# Pairing a minibinder with a strand of TsaE

An exposed protein strand poses a chemical problem. Its backbone offers hydrogen bonds, but water satisfies those well, so a binder must also suit the surrounding side chains. On TsaE, a tRNA threonylcarbamoyladenosine biosynthesis protein from Eubacteriales, these mix oily surfaces with polar and charged groups.

Target sequence: MRTHSPNETRELAKRLAKELRGGDVLLLWGDLGAGKSEFTRGLAQGLGVTATVTSPSFTILNVYDDGRIPLYHFDWYRLNSVEELYEMGMEEFLGGDGVAVVEWPSQCPEAIPETHLDIRLTPVDETTRDVTITPMGGFREISLEEEQ

Starting 79-residue minibinder: MSKEEIVELFAKYLEKEFIKFYDGPTAILKESEHRLSGKGIVYFLFIFEVSLPDGRIVTIKQYLRVPFDDIIKEVEKNQ

All structures and binding effects here are computed, and would need experiments to confirm them.

The binder's third strand starts out paired with target residues F58 to V63. Each variant is built on, and compared with, the best design so far. Target residues are always labelled as such; the rest are the binder's.

## Variant 1: K61N

Q: If I introduce K61N, does predicted binding go down?

A: Yes, it drops sharply. K61 pairs its backbone with target V63 and rests against it, while the variant has no reliable placement. Asparagine is shorter and less suited to strands, which may weaken that pairing. K61 stays.

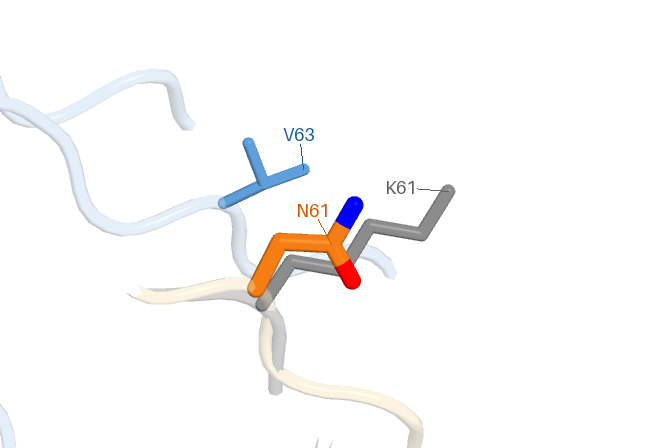
K61N beside target V63, with the old side chain gray, the new one orange and target residues blue. Here and below, any dashes link polar atoms that lie close in one sampled model; a bond that most other predictions lack is treated as absent in the text.

## Variant 2: V66H

Q: Is the V66H variant predicted to bind more strongly?

A: No, it appears to bind more weakly. V66 lies against the ring of target F58, and with histidine the docking becomes uncertain. The larger side chain may not fit, so valine remains.

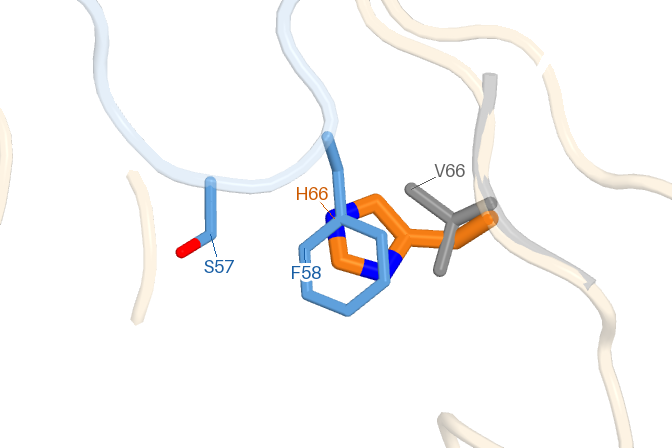
V66H with target S57 and F58.

## Variant 3: R56T+V66F

Q: Does R56T+V66F strengthen predicted binding?

A: No, it gets weaker, with no dependable binding arrangement. R56 only grazes target T50, whereas V66 sits on target F58. Crowding at 66 is again plausible, though either substitution could be responsible. Neither is kept.

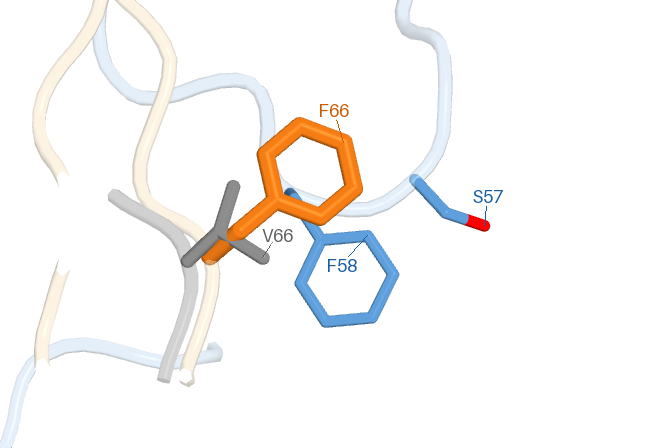
V66F with target S57 and F58.

## Variant 4: I60F+Y63E

Q: Does I60F+Y63E make the modelled binder stickier?

A: No, much less sticky, and its position becomes unclear. I60 nestles against target A51 and Y64. Y63 pairs with the backbone of target I60 and L61 and covers target L61 and M90. Glutamate probably suits that oily patch poorly, although I60F may also hurt. Both are discarded.

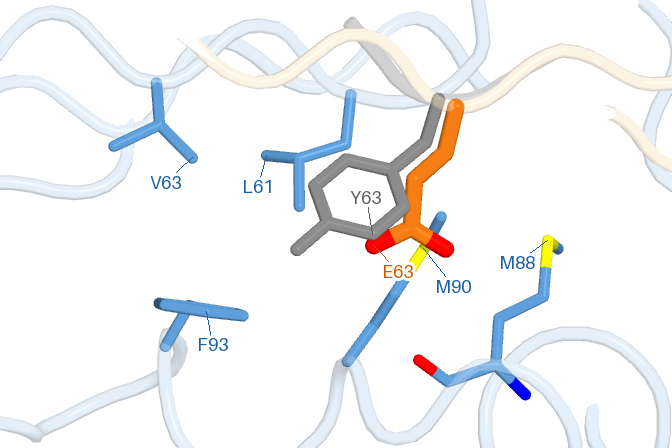
Y63E among target L61, V63, M88, M90 and F93.

## Variant 5: R35Y+Y43R+Y63F

Q: If I introduce R35Y+Y43R+Y63F, does predicted binding fall?

A: Yes, steeply, leaving no trustworthy complex. R35 brushes target E87 and M88, while Y43 hydrogen-bonds to target E84 and leans on target M88. Losing that ring could matter, and Y63F removes a hydroxyl too, but their effects cannot be separated. None is retained.

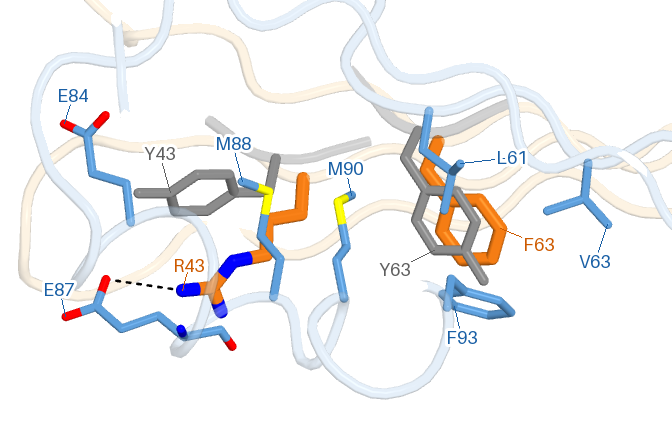
Y63F and Y43R near target L61, E84, E87, M88 and M90.

## Variant 6: F10Q+V66L

Q: Is F10Q+V66L predicted to bind more strongly?

A: No, far more weakly, without a convincing placement. Both original residues meet target F58, F10 only lightly. Glutamine removes an oily ring and leucine adds bulk, so either could disturb the fit. The pair is dropped.

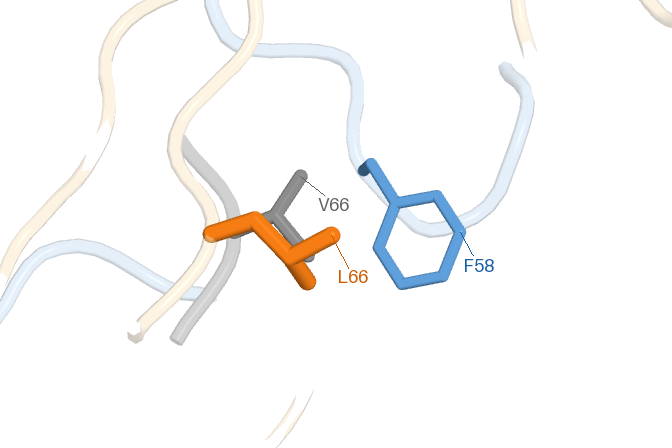
V66L next to target F58.

## Variant 7: Y43H+R65D

Q: Does Y43H+R65D strengthen computed binding?

A: No, it gets much weaker, and the docking is unresolved. R65 pairs with the backbone of target F58, touches target I60 and L79, hydrogen-bonds to the backbone of target R78 and forms a salt bridge with target E84. Aspartate likely repels that glutamate, while Y43H alters another of its partners. Neither carries forward.

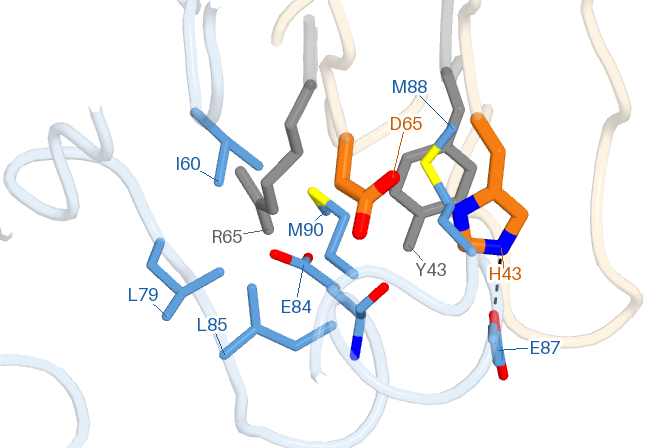
R65D and Y43H near target I60, L79, E84 and M88.

## Variant 8: R56Y

Q: Does R56Y make the modelled binder stickier?

A: No, less sticky. Arginine skims target T50, and tyrosine finds no lasting partner. So faint a contact explains little, though losing positive charge may matter. R56 stays.

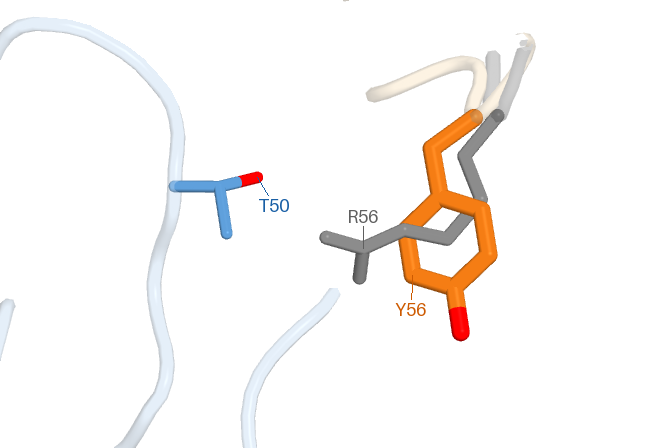
R56Y near target T50.

## Variant 9: Y22H

Q: If I introduce Y22H, does predicted binding go down?

A: No, it goes up. In this binder loop, tyrosine grazes target T52, and histidine instead grazes target T54. A smaller polar ring may suit these threonines, but the contacts offer no clear explanation. Y22H joins the best design so far.

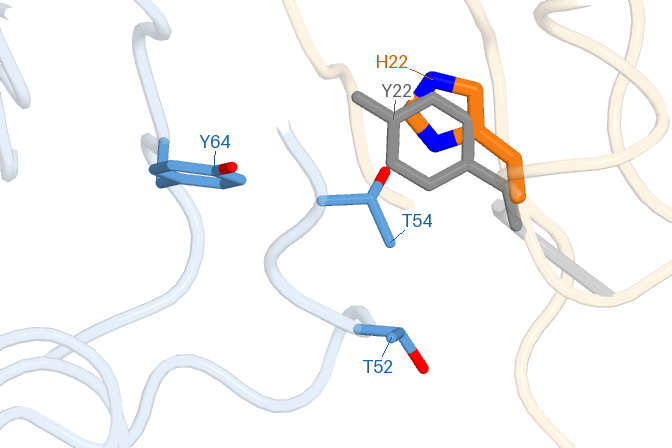
Y22H with target T52, T54 and Y64.

## Variant 10: F18D+R56Y+Y63E

Q: Is F18D+R56Y+Y63E predicted to bind more strongly?

A: No, far more weakly, with no credible docking. F18 rests on target P56, Y63 covers target L61 and M90, and R56 brushes target T50 and D66. Putting acids against oily surfaces is probably costly, and R56Y already hurts alone. All are set aside.

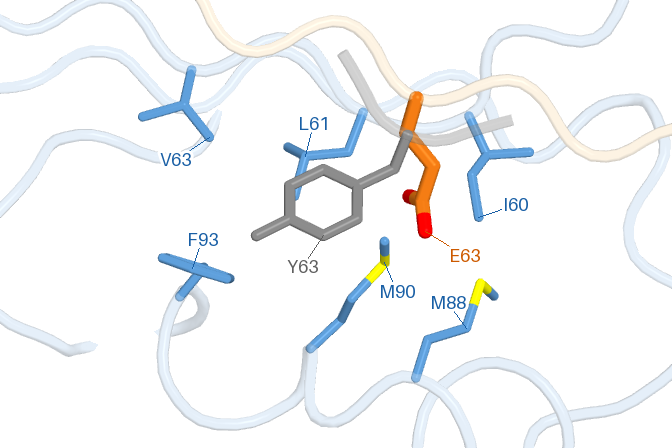
Y63E near target L61, M88 and M90, with the variant laid onto the earlier design's pose.

## Variant 11: L64V

Q: Does L64V strengthen predicted binding?

A: Yes, it does. Valine keeps leucine's contact with target F58. Q62 switches its hydrogen bond from target N62 to target T59, while L52 leaves target T50 and D70 leaves target F58. Valine's compact, branched shape favors strands and may seat this one better. It is kept.

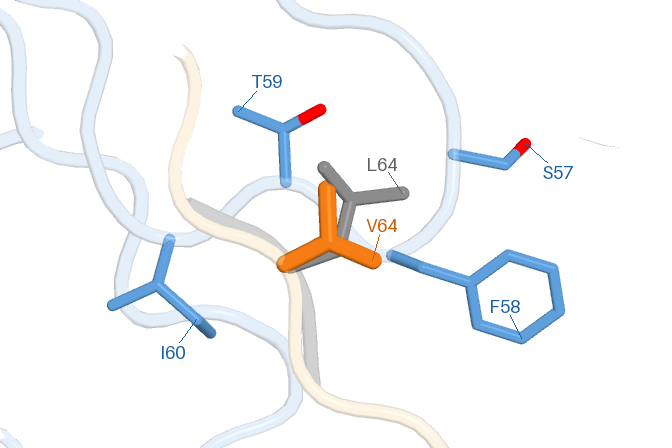
L64V with target S57, F58, T59 and I60.

## Variant 12: R56K+K61R+P67E

Q: Does R56K+K61R+P67E make the modelled binder stickier?

A: Yes, stickier. K56 trades a glancing touch on target T50 for a salt bridge with target D66. R61 preserves the pairing and packing with target V63, and E67 brushes target N80, where proline had no stable contact. L52 regains target T50, and R65 settles against target R78. The bridge may help, but no substitution is isolated. All carry forward.

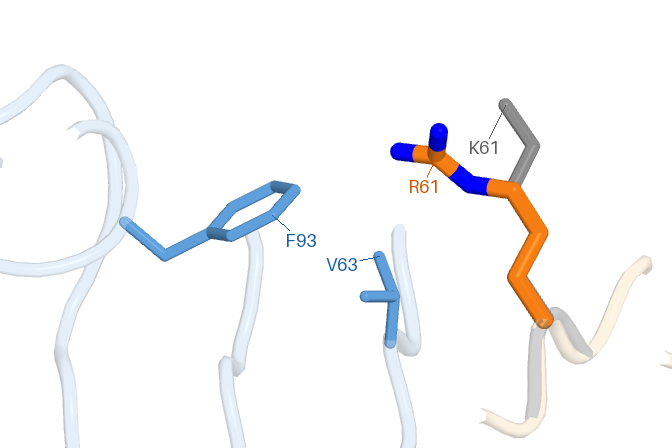
K61R beside target V63 and F93.

## Variant 13: F21H+R61H+E67K

Q: If I introduce F21H+R61H+E67K, does predicted binding drop?

A: Yes, it drops. H21 keeps target P56 and adds target T54, H61 still pairs with target V63, and K67 still skims target N80. Elsewhere F10 gains target F58, but F18 loses target P56 and Y43 loses its hydrogen bond to target E84. Those indirect losses may explain the decline. The variant is discarded.

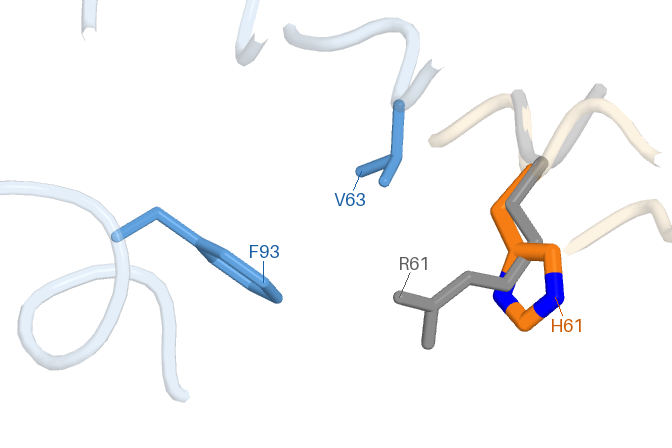
R61H beside target V63 and F93.

## Variant 14: P25D+V66A

Q: Is P25D+V66A predicted to bind more strongly?

A: Yes, it appears to. D25 hydrogen-bonds to target T52, where proline had no steady partner, and A66 still meets target F58. F10 gains that ring and H22 bonds to the backbone of target T52, although F18 leaves target P56. Since every larger residue tried at 66 accompanied a decline, alanine may relieve crowding, but P25D could equally account for the gain. Both are adopted.

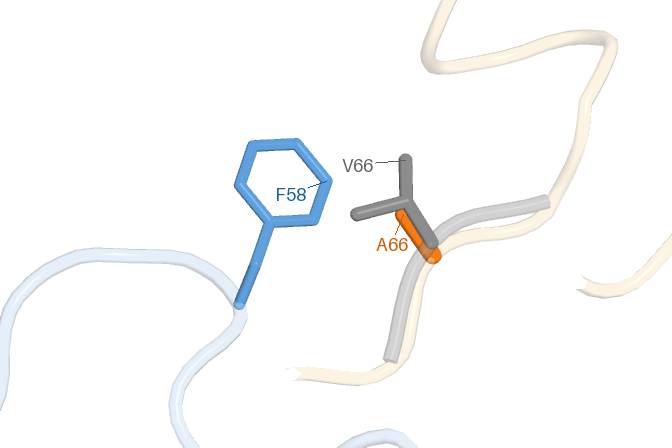
V66A next to target F58.

## Variant 15: A27V+D70E

Q: Does A27V+D70E strengthen computed binding?

A: Yes, it strengthens it. Position 27 makes no persistent target contact either way. E70, in the second helix, keeps aspartate's salt bridge with target R78 and also reaches target F58, while R65 stops packing against target E84. The extra reach may help, or valine may steady the binder's first strand. Both stay.

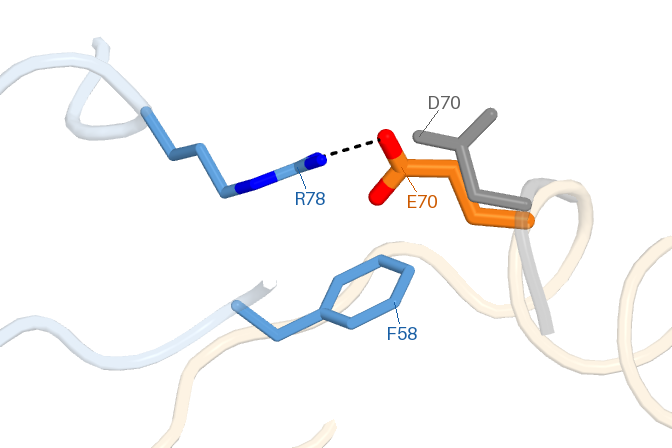
D70E with target F58 and R78.

## Variant 16: V58K

Q: Does V58K make the modelled binder stickier?

A: No, less sticky. Valine rests against target D66. Lysine keeps that contact, adds a salt bridge there, touches target A51 and hydrogen-bonds to target T50, while Q62 loses its packing on target N62. The added contacts do not explain the decline; perhaps they fail to repay the cost of immobilizing lysine and stripping away its water. V58 remains.

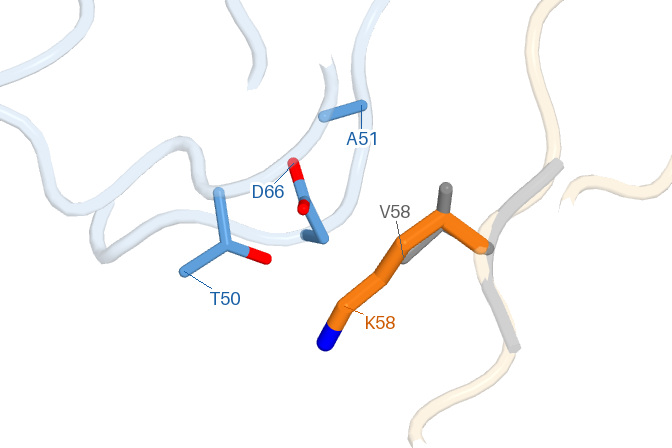
V58K with target T50, A51 and D66.

## What this target wants

The best design overall is variant 15, carrying Y22H+P25D+A27V+R56K+K61R+L64V+V66A+P67E+D70E. It is predicted to bind far better than the start, with a confidently modelled interface.

Final sequence: MSKEEIVELFAKYLEKEFIKFHDGDTVILKESEHRLSGKGIVYFLFIFEVSLPDGKIVTIRQYVRAEFDEIIKEVEKNQ

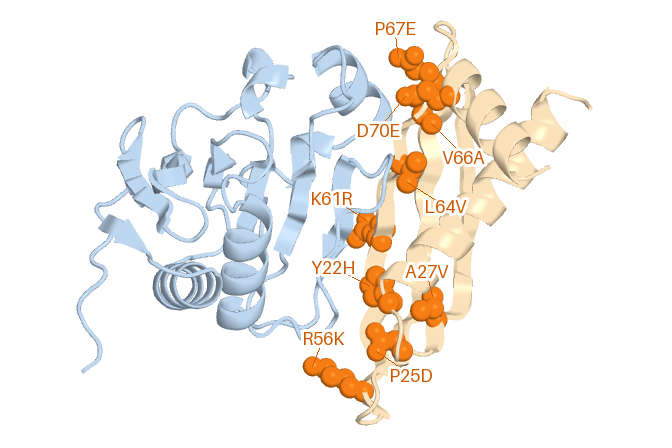
The final complex, with the target pale blue, the binder pale orange and side chains that differ from the start as orange spheres.

The predictions favor a paired strand anchored at binder positions 61, 63 and 65: long, basic lysine or arginine against target V63, tyrosine over target L61 and M90, and arginine reaching target E84. Around target F58, they favor compact V64 and A66, flanked by F10 and by E70, which also bridges to target R78.

Farther out, the favored design keeps Y43 on target E84, E87 and M88, F21 on target T54 and P56, and H22 on target T52. V58 and I60 provide oily packing near target D66, A51 and Y64. The bonds first seen from D25 and K56 do not stand out in the final interface, so their importance is uncertain.

The predictions disfavor bulk at 66, asparagine at 61, tyrosine at 56 and lysine at 58. Acids at 18, 63 or 65 and replacements for Y43 also look risky, though these appear only in combinations.